Interviewer: The surface this nanobody covers is one face of a helix, with a neighbouring loop and nearby strands, on a polymerase beta nucleotidyltransferase domain-containing protein from Eubacterium sp. An11.

The target sequence is: MIMVIYTRMKKETLQGLNKSCLVSKRHLDAINKCVEIIQCFDLVFEEIILFGSCAKSRSRFGSDIDLMILVNEMPPKKKIFDLKNILCDEIEMKSGIEVDLKVATVTNFNSAKSFFYNVIKKDGIILWKS

The starting nanobody is: QVQLVESGGGVVQAGGSLRLSCAASGSTLTINVLAWYRQAPGNVRRLVAAIIADSGIANYEDSVRGRFTISRDNAENTVSLQMNSLKPEDTAIYYCNVKLSAPGYPIRLESWGQGTQVTVSS

Modelled complex:
């Protein structure tokens, strides 16, 4: 069992600003493209954070890419919807990897009261920071 | 290190056109995204248009969509902004920007040009 998994899976290092994780080349390429698309989009943001199974080096073939974008001020819902649609068209439809995008303010993210945000602060990989 | 040299700014009457160019040189890093930003007096710097270097996917702010076109010349490593139907509201300093990475790494770095003034008069 273990030997079959060893010979069929190869992980590569994704180096973030704070720490690194191991993901497949397929996920690495998709994550890099997500960052490019977000950087190309008309959105003012402070950070892009990878979280979830990819950030914990526990991703499998079918694992999602979980991303948090931190902003100083929440954009209109239409802008978030438009970004999600571009990510769907360019990443999900082309690679088969789903992208779960979340947007939060820096203030709310840094609040000590959110268990969900605290897990991301602990486990997250900072992909870009202004 | 990437050095950015902007050109093409100036004074033009409303309804007119200008073409901005930005040449990137000295890069040992991969340029991933090329963009134009602008800053009007008393305002923050805002994205105007961006293009992904390898795919050519472009995005525009709402107020310029259909009037401005971003394009890339891969032979000259330049990005251009064709600005048509210019309005006085388009008056700003326009900055070239690039997002960069080491091969195989997520985007980490950016570089800015010095800016070029565009003035649209009535």
């Amino acid at each position: 069992m273990i030997m079959v998994i060893y010979t069929r899976m190869k992980k590569e290092t994704l180096q973030g600003l704070n720490k690194s994780c191991l993901v497949s080349k397929r996920h690495l390429d998709a994550i890099n493209k997500c960052v490019e698309i977000i950087q190309c989009f008309d959105l003012v943001f402070e950070e892009i954070i990878l979280f979830g199974s990819c950030a914990k080096s526990r991703s499998r073939f079918g694992s999602d890419i979980d991303l948090m974008i931190l902003v100083n001020e929440m954009p209109p819902k239409k802008k978030i919807f438009d970004l999600k649609n571009i990510l769907c068209d360019e990443i999900e439809m082309k690679s088969g990897i789903e992208v779960d995008l979340k947007v939060a303010t820096v203030t709310n993210f840094n609040s000590a009261k959110s268990f969900f945000y605290n897990v991301i602060k602990k486990d997250g990989i900072i992909l870009w920071k202004s | 290190q990437v050095q950015l040299v902007e050109s093409g700014g100036g004074v033009v009457q409303a309804g007119g056109s200008l073409r901005l160019s930005c040449a990137a040189s000295g890069s040992t890093l991969t340029i991933n995204v090329l963009a134009w930003y602008r800053q009007a007096p008393g305002n923050v710097r805002r994205l105007v248009a961006a293009i992904i270097a390898d795919s050519g996917i472009a995005n525009y702010e709402d107020s310029v969509r259909g009037r401005f076109t971003i394009s890339r010349d891969n032979a000259e490593n330049t990005v251009s902004l064709q600005m048509n139907s210019l309005k006085p509201e388009d008056t700003a300093i326009y900055y070239c920007n690039v997002k960069l990475s080491a091969p195989g790494y997520p985007i980490r770095l950016e570089s800015w040009g010095q800016g070029t003034q565009v003035t649209v008069s009535s």

How do the two meet?

Designer: The target's helix presents V35, E36, I37, Q39 and C40, followed by F41 and D42 in the loop. The binder's CDR1 and CDR2 gather around E36 and C40, while CDR3 crosses Q39 and reaches toward Q15 and W128 on the strands. Numbering runs sequentially along each chain, without an antibody scheme. All structures and outcomes here are computed rather than measured, so real binding may differ.

Interviewer: What does N32K, in the binder's CDR1, do?

Designer: Computed binding goes up sharply. The asparagine hydrogen-bonds to the target's E36, whereas lysine lies against that glutamate and forms a salt bridge. A salt bridge between the binder's D54 and the target's K33 disappears, but pairing the charge on E36 seems to be worth more. This becomes the running best.

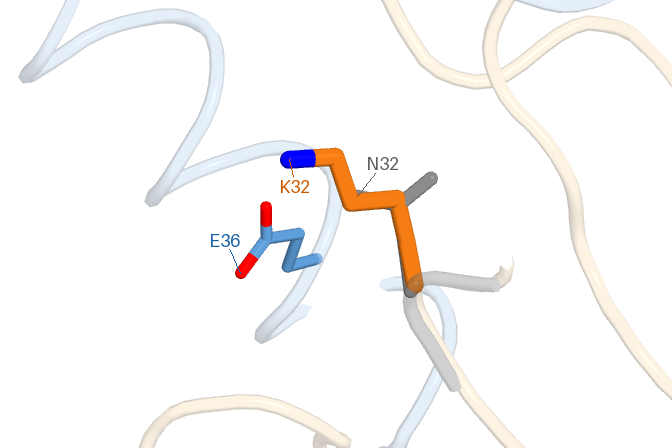
N32K beside the target's E36, with the old side chain gray, the new one orange and target residues blue. Here and below, any dashes link polar atoms that lie close in one sampled model; only those that persist from model to model count as bonds in the text.

Interviewer: And N59S, in CDR2?

Designer: It ranks higher and is carried forward. Asparagine touches the target's C40 and F41 and hydrogen-bonds to the backbone of C40. Serine keeps only a contact with C40, and the binder's K99 also loses touch with the target's W128. Fewer contacts don't explain a gain, though a smaller residue may let the surfaces settle together more easily.

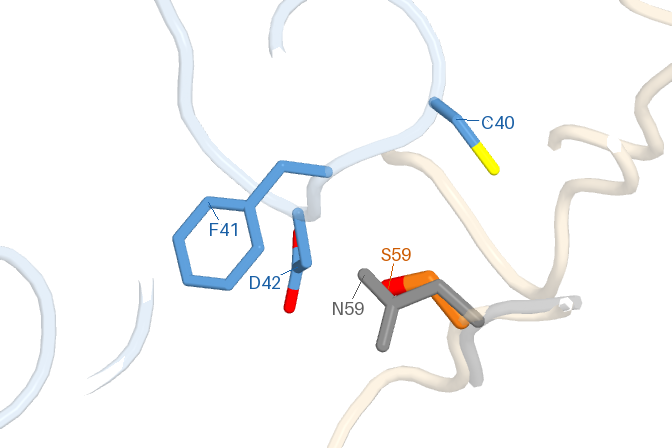
N59S with the target's C40, F41 and D42.

Interviewer: How does Y105R, in CDR3, compare?

Designer: It comes out far behind in the prediction. Tyrosine rests against the target's Q15, while arginine only grazes Q15 and the target's N32. A flat ring probably offers a steadier surface here than a flexible, charged chain. The binder's D54 regains its salt bridge to the target's K33, but that is not enough, and tyrosine stays.

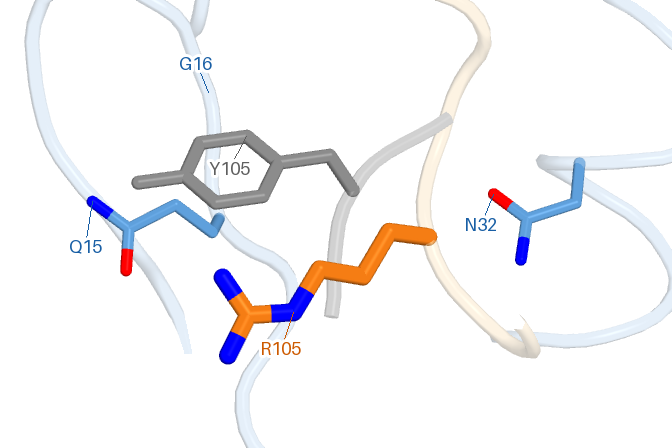
Y105R with the target's Q15, G16 and N32.

Interviewer: What about its neighbour, with P106V?

Designer: Computed binding is about level. Proline contacts the target's L14, and valine contacts the target's N32 instead. One small nonpolar residue seems to serve about as well as the other, and the running best keeps proline.

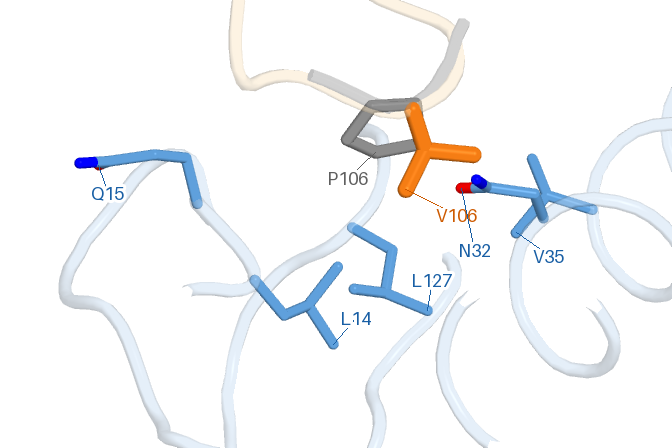
P106V among the target's L14, Q15, N32, V35 and L127.

Interviewer: Further along CDR3, what comes of R108G?

Designer: The design ranks much lower. Arginine lies against the target's L17, and glycine, with no side chain, is left just brushing the target's W128. Losing that contact may matter, as may the extra freedom glycine gives the loop. The binder's D54 again pairs with the target's K33, without rescuing the design.

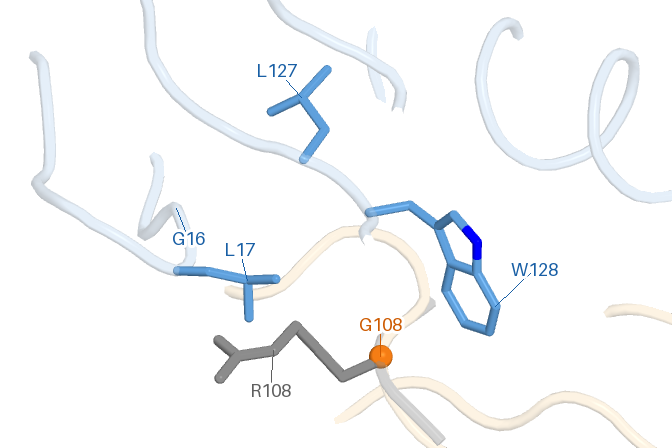
R108G with the target's G16, L17, L127 and W128.

Interviewer: And R108K, which keeps the positive charge?

Designer: Computed binding goes down steeply here too. Lysine loses the contact with the target's L17 and only skims Q15 and W128. Charge alone therefore doesn't seem to be what arginine supplies, and the running best is unchanged.

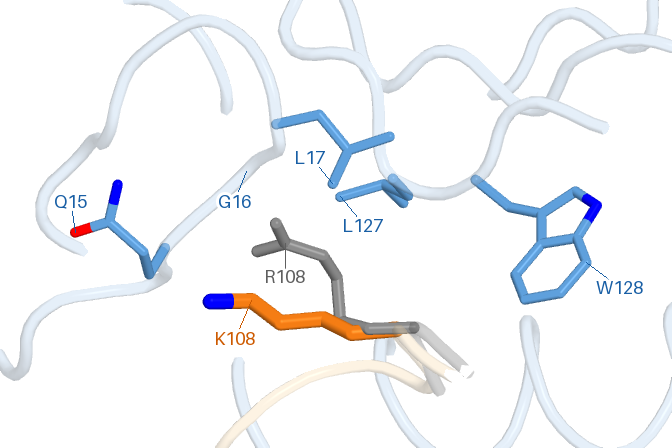
R108K with the target's Q15, G16, L17, L127 and W128.

Interviewer: What happens with R108N/L109F?

Designer: The pair comes out ahead in the prediction, and both substitutions join the running best. Asparagine gives up the target's L17 and hardly reaches W128. At 109, leucine has a faint contact with W128, and phenylalanine has no consistent contact with the target. The contacts don't explain the gain, and neither substitution can be credited alone. The pair might favor a useful loop shape. It does show that a design can do well without arginine against L17.

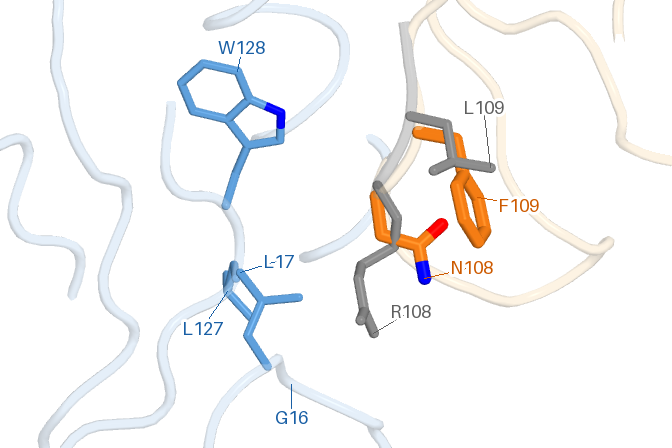
R108N/L109F with the target's G16, L17, L127 and W128.

Interviewer: Back in CDR2, how does S59W fare?

Designer: It ranks far lower. Serine sits against the target's C40, whereas tryptophan loses that contact and leans on D42. The large ring probably cannot fit beside C40, and an acidic loop residue is an unpromising partner for it. Serine stays.

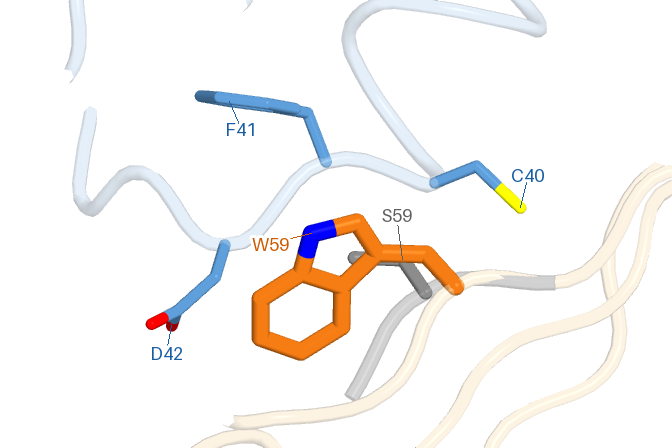
S59W with the target's C40, F41 and D42.

Interviewer: What is the effect of I107K, in CDR3?

Designer: Computed binding goes down a long way. Isoleucine nestles against the target's V35, E36 and Q39, and with lysine the prediction cannot place the binder reliably. Although E36 is acidic, this spot probably calls for a nonpolar group against valine and the carbon stems of the other two side chains. The substitution is dropped.

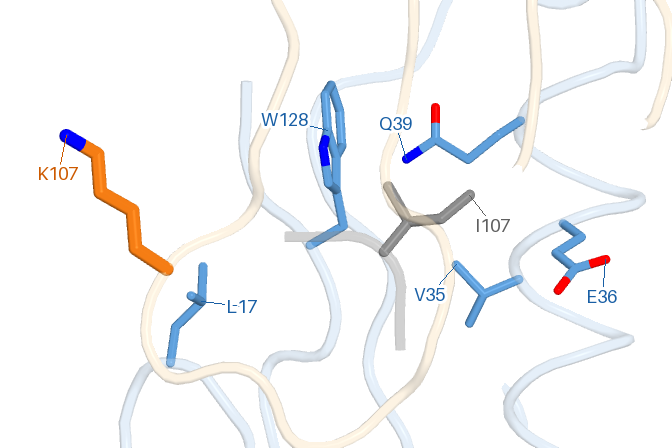
I107K, with the variant laid onto the earlier design's pose, near the target's L17, V35, E36, Q39 and W128.

Interviewer: And K99I, near the start of that loop?

Designer: That design falls far behind in the prediction. Lysine lies along the target's Q39, while isoleucine leaves no dependable binding arrangement to inspect. A shorter, branched side chain may lack the reach or the charged tip this position needs. Lysine is retained.

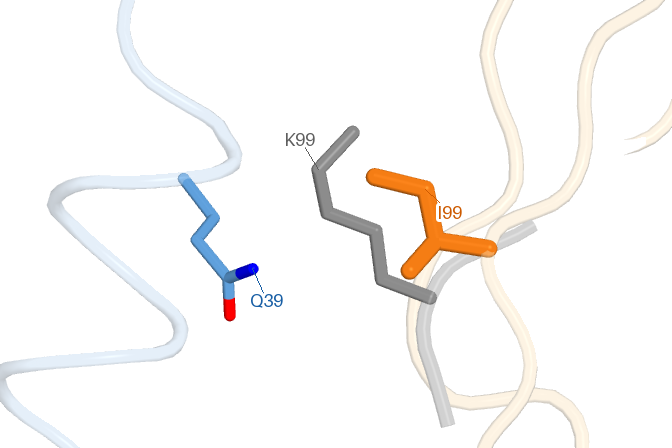
K99I beside the target's Q39.

Interviewer: How about I52V/N108H, which changes both CDR2 and CDR3?

Designer: It ranks lower, so neither is kept. Isoleucine at 52 touches the target's E36, I37 and C40, and the smaller valine loses I37. Histidine at 108 only grazes the target's L17 and W128. Elsewhere, the binder's I57 picks up I37, and its D54 pairs with the target's K33. A looser nonpolar fit at 52 is a plausible cause, but the two substitutions cannot be separated.

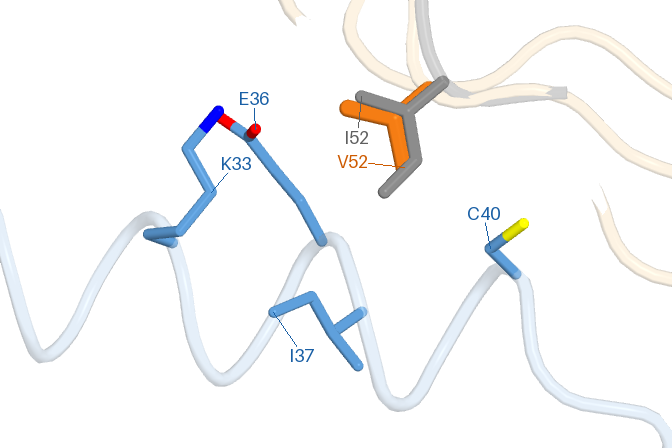
I52V with the target's K33, E36, I37 and C40.

Interviewer: What does G104L do in CDR3?

Designer: Its rank is essentially unchanged. Glycine makes a backbone hydrogen bond to the target's N32, and leucine holds no steady contact with the target. That bond appears dispensable, and the added bulk brings no evident benefit. The running best keeps glycine.

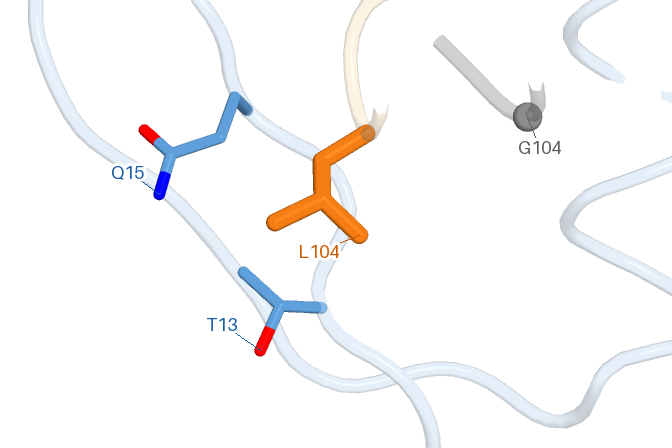
G104L, with the old binder laid onto the new pose, near the target's T13 and Q15.

Interviewer: What about V33F, in the binder's CDR1?

Designer: Computed binding goes down heavily. Valine fits against the target's E36 and C40, and with phenylalanine the prediction gives no trustworthy placement. The ring is probably too large for a position so close to the helix, so valine stays.

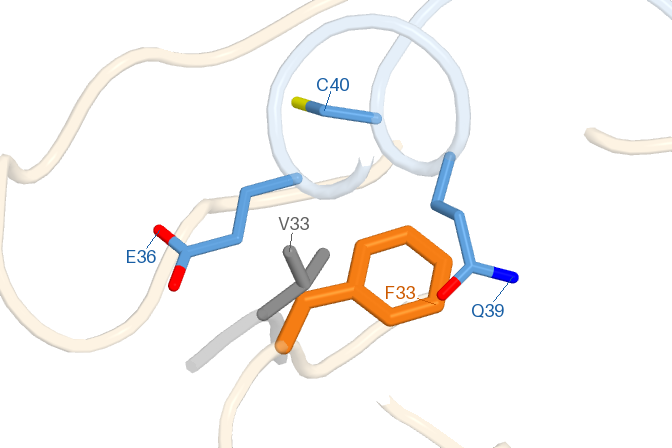
V33F with the target's E36, Q39 and C40.

Interviewer: Returning to CDR3, how does I107V turn out?

Designer: It comes out behind in the prediction, though by less than lysine at this position. Valine still touches the target's V35 and Q39 and gains W128, but it loses E36. Staying nonpolar seems to preserve the arrangement, while isoleucine's extra carbon probably fills the space better. Isoleucine is kept.

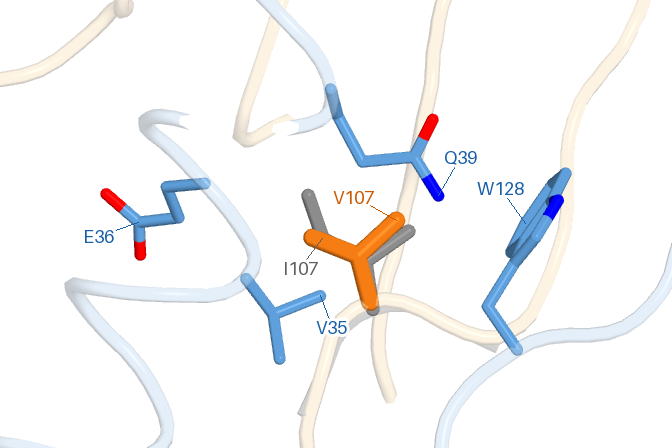
I107V with the target's V35, E36, Q39 and W128.

Interviewer: And K99Q?

Designer: The design ranks much lower. In place of lysine's contact with the target's Q39, there is again no reliable picture of the complex. Since polar glutamine and nonpolar isoleucine both fall well short, lysine's length, charge or both probably matter. It remains in the running best.

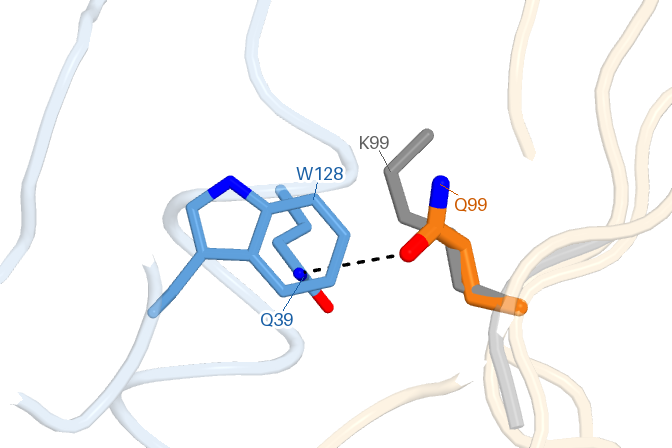
K99Q with the target's Q39 and W128.

Interviewer: What comes of K32F/Y105N?

Designer: Computed binding goes down sharply, and the pair is dropped. It removes both the lysine that salt-bridges the target's E36 and the tyrosine that rests on Q15, and the binder's position becomes uncertain. Earlier designs suggest that both residues matter, but this one cannot apportion the loss.

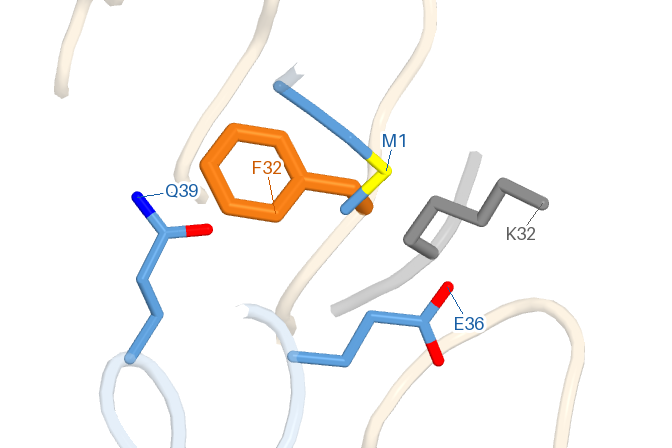
K32F with the target's M1, E36 and Q39.

Interviewer: How does the binder take V33I?

Designer: It comes out well behind in the prediction, a large loss for one added carbon. Isoleucine keeps the target's E36 and C40 and adds Q39. However, the binder's K32 no longer lies closely against E36, and its P106 loses the target's L14. As with phenylalanine, extra bulk seems to disturb the fit, so valine stays.

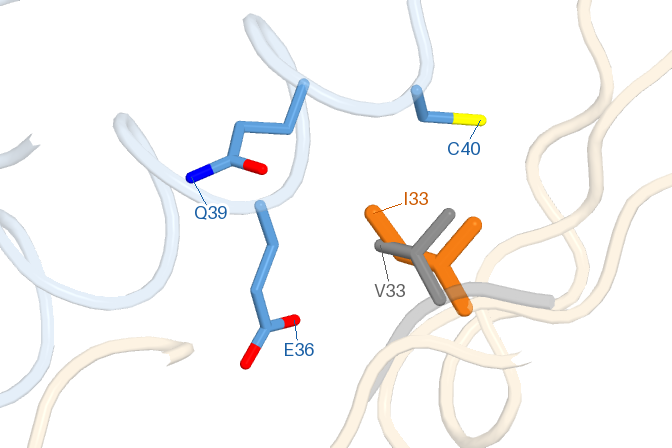
V33I with the target's E36, Q39 and C40.

Interviewer: And S59N, restoring the original residue?

Designer: It ranks lower, in agreement with the earlier comparison. Asparagine recovers the hydrogen bond to the backbone of the target's C40 and the contact with F41, but the binder's K32 loses its salt bridge to E36. Accommodating a larger residue here may shift the binder at a cost elsewhere. Serine is retained.

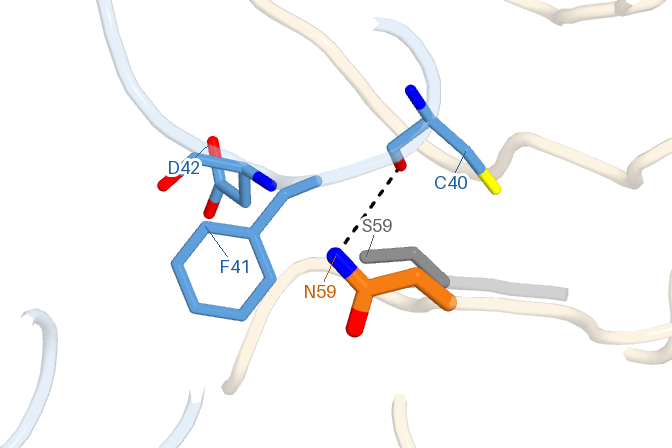
S59N with the target's C40, F41 and D42.

Interviewer: Which design is best overall?

Designer: The one carrying N32K/N59S/R108N/L109F. It ranks far higher than the starting nanobody, and its interface is predicted with confidence.

Its sequence is: QVQLVESGGGVVQAGGSLRLSCAASGSTLTIKVLAWYRQAPGNVRRLVAAIIADSGIASYEDSVRGRFTISRDNAENTVSLQMNSLKPEDTAIYYCNVKLSAPGYPINFESWGQGTQVTVSS

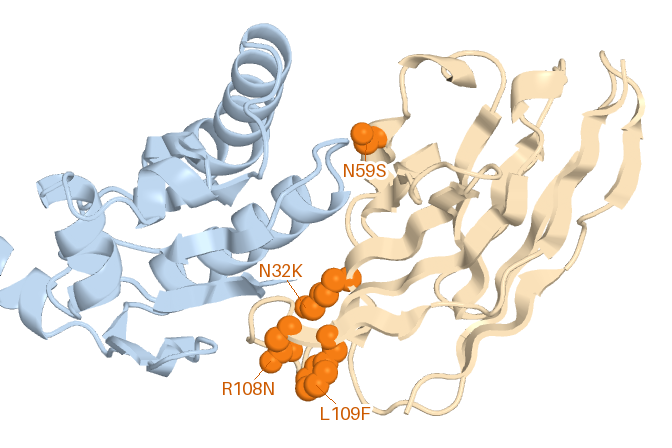
The whole final complex, with the target pale blue, the binder pale orange and side chains that differ from the start as orange spheres.

Interviewer: So what does this target want from a binder?

Designer: The predictions favor a close fit around the target's helix from V35 to C40. On the binder, that means lysine at 32 to pair with E36, lysine at 99 along Q39, and isoleucine at 107 across V35, E36 and Q39. Beside C40, they favor small residues, valine at 33 and serine at 59. Isoleucine at 52 covers E36, I37 and C40, though its advantage is not isolated. Toward the strands, tyrosine at 105 against Q15 is preferred, and asparagine at 108 with phenylalanine at 109 is favored as a pair. Positions 104 and 106 appear more tolerant.

The predictions argue against added bulk at 33 or 59, a charged or shorter residue at 107, replacing lysine at 99, arginine at 105, and glycine or lysine alone at 108. They also caution against chasing every possible contact: the binder's D54 bridges to the target's K33 in several lower-ranked designs, and the best one does without it.